# Refining a minibinder against a DUF1697 domain-containing protein

The target is a DUF1697 domain-containing protein from Flavobacteriaceae.

Target sequence: MNSYIALLRGINVSGKKKIKMSDLKEFLLNDGFIDVQTYIQSGNVIFNSKKTDKVKLAEEISLCILKNYAFEVPVVVKSKIEWERILNKNPFINQNGVDLKKLYVTFLYNSPSKEDVEILKTIDFNPDKYQIKNDIVYSCYGQSFGKTKMTNNVFEKKLKLIATTRNWNTVNKLLQLVS

Starting minibinder: MDEVEKLLKKIESLNPEEKDESFDEAIRIIKENAEEYKKDPYKRELYYKVVDAKPEFSTTFDEEVVDLIEKMNQ

All structures and binding effects here are computational predictions, not experimental measurements.

## Helix 4 and the following loop

The first trial makes D52Y, and predicted binding deteriorates sharply. The binder's Asp52 hydrogen-bonds to target Ser144 and the backbone of Phe145. The variant cannot be placed reliably on the target, perhaps because a bulky ring cannot reproduce the close polar contacts of a short carboxylate.

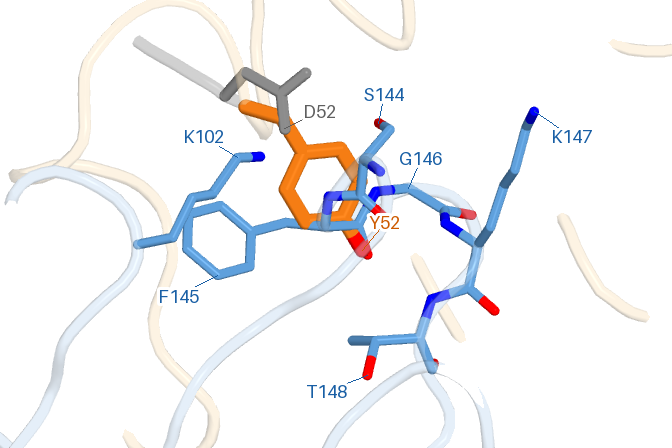
D52Y laid onto the earlier pose, with the old side chain gray, the new one orange, and target residues including Ser144 and Phe145 blue. Each close-up shows one of several predicted models, with close polar atoms joined by dashes; the text goes by what most predictions agree on, which may be fewer bonds.

There is reason to expect that F61Y/D62S/E64D makes binding weaker. The binder's ring at 61 keeps target Thr165 but trades Tyr141, Phe145 and Thr151 for Tyr104. Binder Ser62 lets go of target Val13, which Asp64 picks up while hydrogen-bonding to target Ser14. The lost aromatic packing may outweigh these gains, though no substitution is isolated.

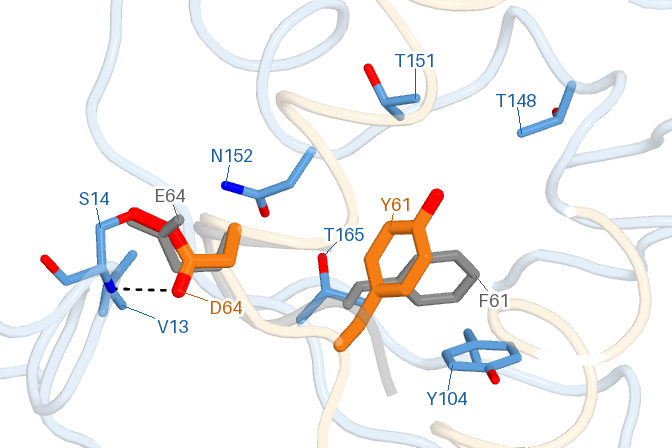
F61Y and E64D near target Ser14, Tyr104 and Thr165, with the old binder laid onto the new pose.

For V51E, the predicted change in binding is a large decrease. Binder Val51 rests against target Phe145, and the glutamate variant finds no dependable binding position. Burying a charge against that nonpolar ring is a likely cause.

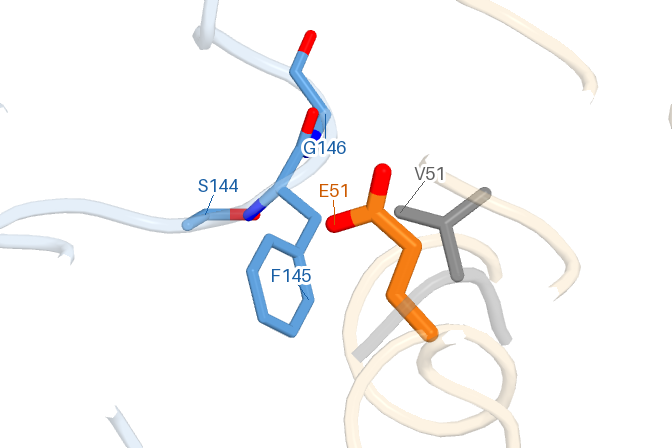
V51E laid onto the earlier pose, beside target Ser144, Phe145 and Gly146.

P55L is predicted to improve binding greatly. In helix 4, binder Pro55 touches target Tyr104 and Phe145, whereas leucine keeps only Phe145. Nearby, binder Val51, Asp52 and Thr59 gain packing against target Gly146, Phe145 and Asn167, respectively. Leucine restores the backbone NH that proline lacks, which may let the helix seat better. The working design now carries P55L.

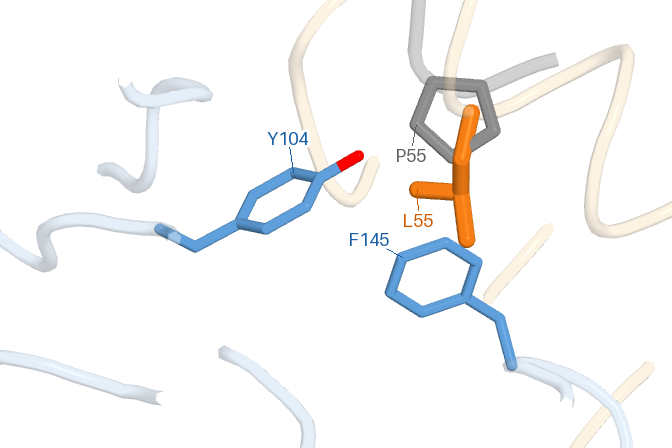
P55L beside target Tyr104 and Phe145.

## Helices 5, 4 and 2

With D62F/V66Q/N73D, modelled target engagement falls far below that of the working design. The binder shifts: Phe62 leaves target Val13 for the patch around Tyr141 and Phe145, while binder Phe61 reaches target Val13 and Ser42. Binder Gln66 adds hydrogen bonds to target Asn152 and Asn153, but position 73 loses its bond to the target's Thr148 backbone. Two adjacent rings may be competing for one site, pulling binder Thr59 from its bonds to target Ser42 and Asn167.

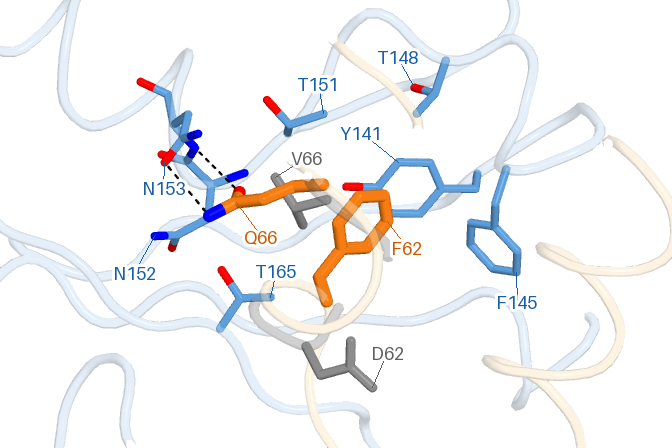
D62F and V66Q near target Tyr141, Phe145 and Asn153, with the old binder laid onto the new pose.

For the L55F/E56R/V66S variant, binding is predicted to deteriorate severely. Binder Phe55 reaches target Tyr104 as well as Phe145, position 56 stays peripheral, and Ser66 still meets target Thr151 and Asn153. However, binder Thr59 loses its backbone bond to target Asn167, and binder Asp20 its bond to target Gln41. The larger ring may disturb the fit, or serine may offer too little nonpolar surface.

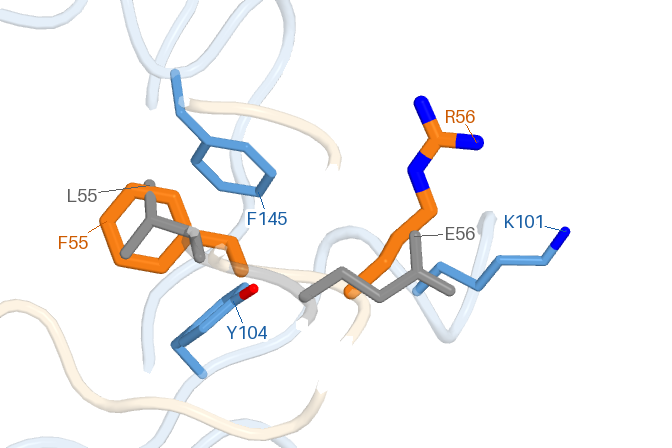
L55F and E56R beside target Lys101, Tyr104 and Phe145.

D24T is expected to make binding neither stronger nor weaker. In helix 2, binder Asp24 hydrogen-bonds to target Ser14, which threonine only grazes. Binder Asp52 also loses contact with target Ser144, suggesting that neither serine contact is essential. The working design keeps Asp24.

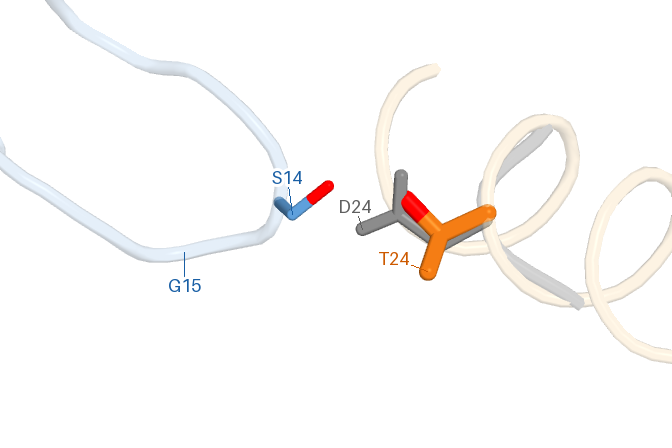
D24T beside target Ser14 and Gly15.

## The loop and its flanking helices

For P16E/T59G/F61W, the computed change is an increase in binding. Compared with phenylalanine, binder Trp61 gives up target Tyr104, keeps Tyr141, Phe145, Thr151 and Thr165, and adds Thr148 and Asn152, plus a hydrogen bond to Tyr141. Binder Gly59 sheds threonine's side-chain contacts but retains the backbone bond to target Asn167. Position 16 has no lasting contact before or after. The broad indole is a plausible contributor, though its effect is not isolated, and all three substitutions enter the working design.

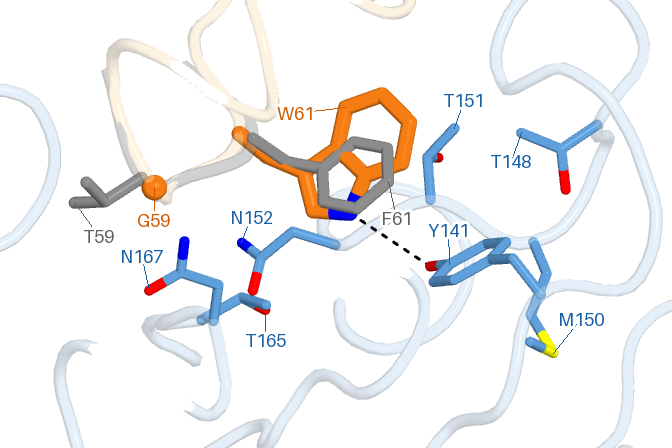
F61W and T59G among target residues including Tyr141, Thr151 and Asn167.

E56D has essentially no effect on predicted binding. Either acid forms a salt bridge with target Lys101, so side-chain length seems unimportant here. Binder Glu64 loses its salt bridge to target Lys16 at no evident cost. The working design keeps Glu56.

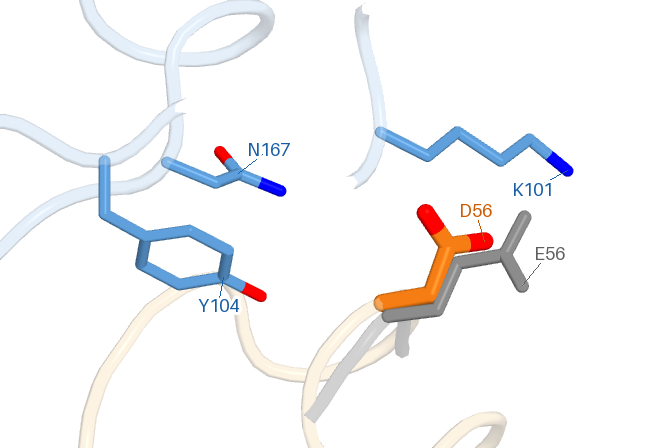
E56D beside target Lys101, Tyr104 and Asn167.

D52G reduces modelled target engagement relative to the working design. Glycine gives up aspartate's hydrogen bonds to target Ser144 and the Phe145 backbone, and may also loosen helix 4. Since both tyrosine and glycine fare poorly, a short hydrogen-bond acceptor appears to suit this position.

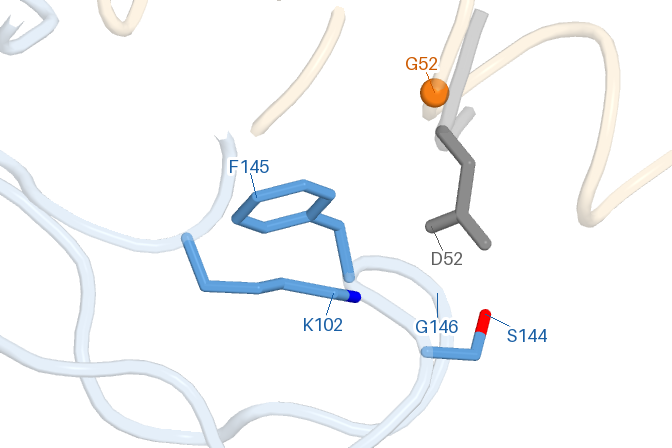
D52G beside target Lys102, Ser144 and Phe145.

For the I69Y variant, predicted binding deteriorates greatly. Binder Ile69 in helix 5 only brushes the target, while tyrosine lies against target Gly146, Lys147 and Thr148 and bonds to the Thr148 backbone. Elsewhere, polar links to target Gln41, Tyr104 and Lys16 disappear. The ring may gain its local contacts by wedging the rest of the binder out of place.

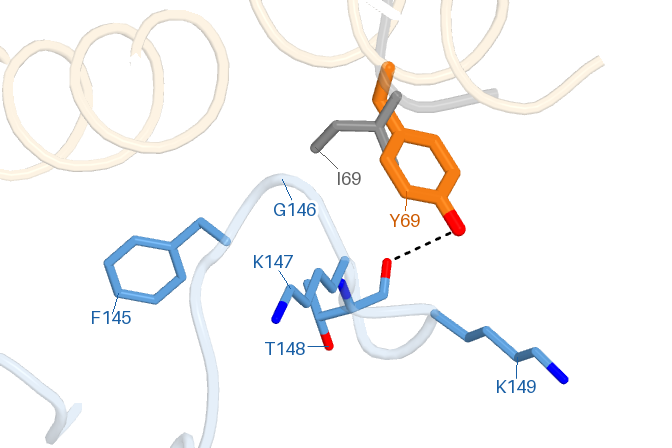
I69Y beside the target stretch from Phe145 to Lys149.

There is reason to expect that D20N/W61F/E64L leaves binding about the same. Binder positions 20, 61 and 64 lose polar links to target Gln41, Tyr141 and Lys16, respectively. Yet Phe61 still covers the target's aromatic patch, and binder Glu16 now reaches target Gln41, which may compensate. The working design stays as it is, although tryptophan appears not to be indispensable.

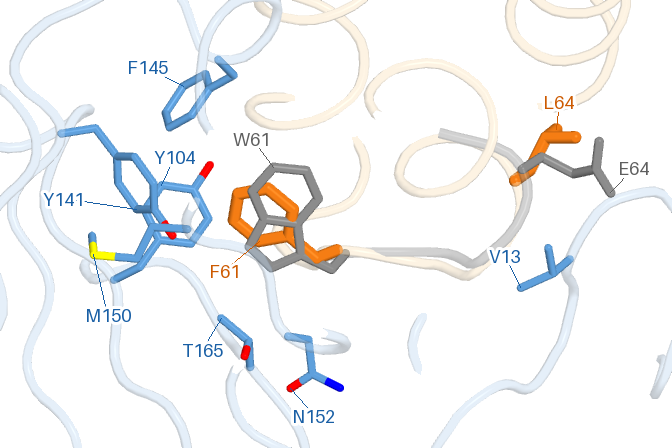
W61F and E64L near target Val13, Tyr141 and Phe145.

For V66K, the predicted change is a steep drop in binding. Binder Val66 sits against target Thr151 and Asn153, but lysine keeps only Asn153. Binder Tyr47 and Val51 also lose target Gly146, while new polar contacts form elsewhere. A long, charged side chain seems a poor replacement for compact, nonpolar valine.

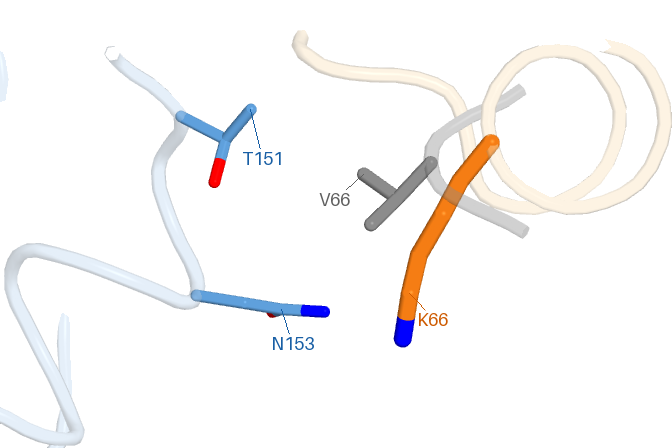
V66K beside target Thr151 and Asn153.

## Helix 4 and the interface rim

Y48R/G59P/I69A is predicted to weaken binding greatly. In the working design, Tyr48 covers target Ser144, Gly146 and Lys147, Gly59 pairs with the backbone of target Asn167, and Ile69 is marginal. The variant yields no trustworthy complex, so its contacts cannot explain the result. Proline could distort the loop, and arginine could forfeit the ring's flat packing.

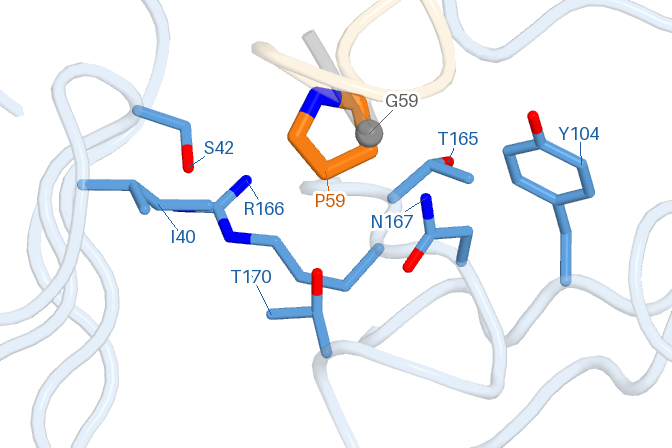
G59P near target Ser42, Arg166 and Asn167.

With Y47L/E64N/N73L, computed target engagement is much reduced. Binder Tyr47 lies against target Gly146 and bonds to its backbone, but leucine does neither. Binder Asn64 exchanges the salt bridge with target Lys16 for a hydrogen bond to Ser14, and position 73 loses already faint contacts. Earlier trials tolerate losing that salt bridge, making Y47L the likeliest cause, though an unproven one.

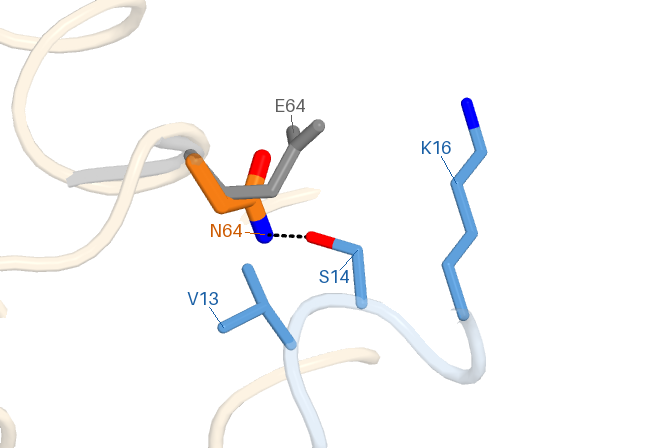
E64N beside target Val13, Ser14 and Lys16.

For the D24N/Y48D/E56K variant, modelled binding deteriorates sharply. Binder Asp48 bonds to target Ser144 but lacks tyrosine's broad packing, and binder Asn24 leaves target Ser14. Lysine at 56 loses the salt bridge to target Lys101 and may repel it. Lost packing and reversed charge could both contribute.

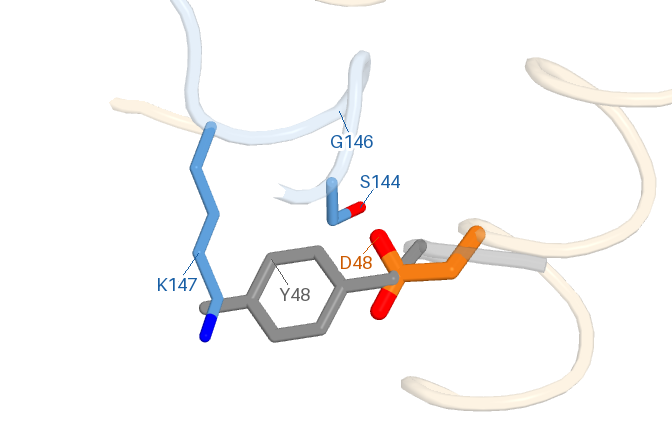
Y48D beside target Ser144, Gly146 and Lys147.

D20A/L55Y/N73M is expected to make binding far weaker. Binder Ala20 loses the hydrogen bond to target Gln41, Tyr55 keeps leucine's contacts, and Met73 settles against target Lys147. Binder Trp61 loses its bond to target Tyr141, and binder Val66 its packing with target Asn153. These modest changes do not fully explain the drop, though both variants with a ring at 55 fare badly.

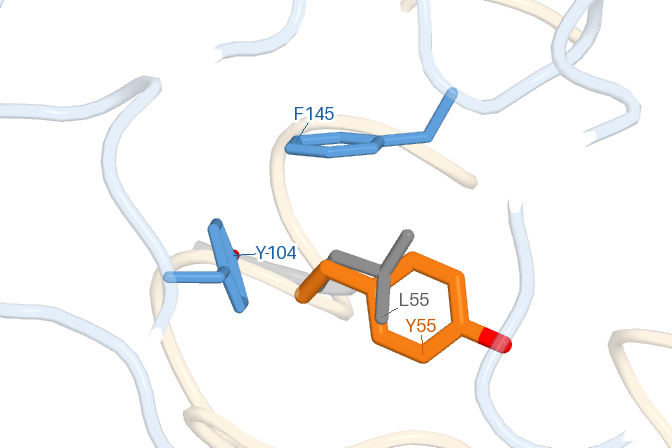
L55Y beside target Tyr104 and Phe145.

## The interface as a whole

The best design carries P16E/P55L/T59G/F61W and is predicted to bind far better than the start, with a confidently modelled interface.

Final sequence: MDEVEKLLKKIESLNEEEKDESFDEAIRIIKENAEEYKKDPYKRELYYKVVDAKLEFSGTWDEEVVDLIEKMNQ

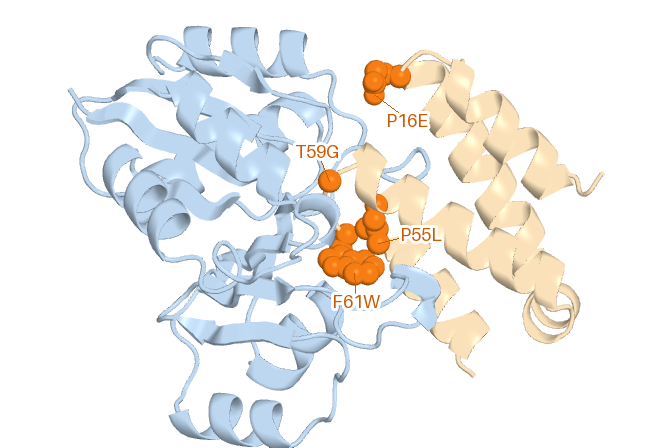
The whole final complex, with the target pale blue, the binder pale orange and side chains that differ from the start as orange spheres.

The predictions favor a binder whose helix 4 fits closely against the target stretch from Ser144 to Lys147. The clearest evidence, from single substitutions, supports nonpolar Val51, hydrogen-bonding Asp52 and leucine rather than proline at 55. Combined substitutions also suggest keeping the binder's Tyr47 and Tyr48 rings against target Gly146.

In the binder's loop, they favor tryptophan or phenylalanine at 61 against target Tyr141, Phe145, Thr151 and Thr165, and a residue at 59 that can pair with the backbone of target Asn167. Helix 5 does best with compact Val66 and no aromatic bulk at 69. Binder positions 20, 24 and 64 appear more forgiving, and either acid at 56 suits target Lys101.

The predictions argue against charge at binder positions 51 and 66, tyrosine or glycine at 52, and tyrosine at 69. Less certainly, they disfavor rings at 55 or 62, proline at 59 and positive charge at 56. New contacts seem to help only when the fit of helix 4 and the loop is preserved.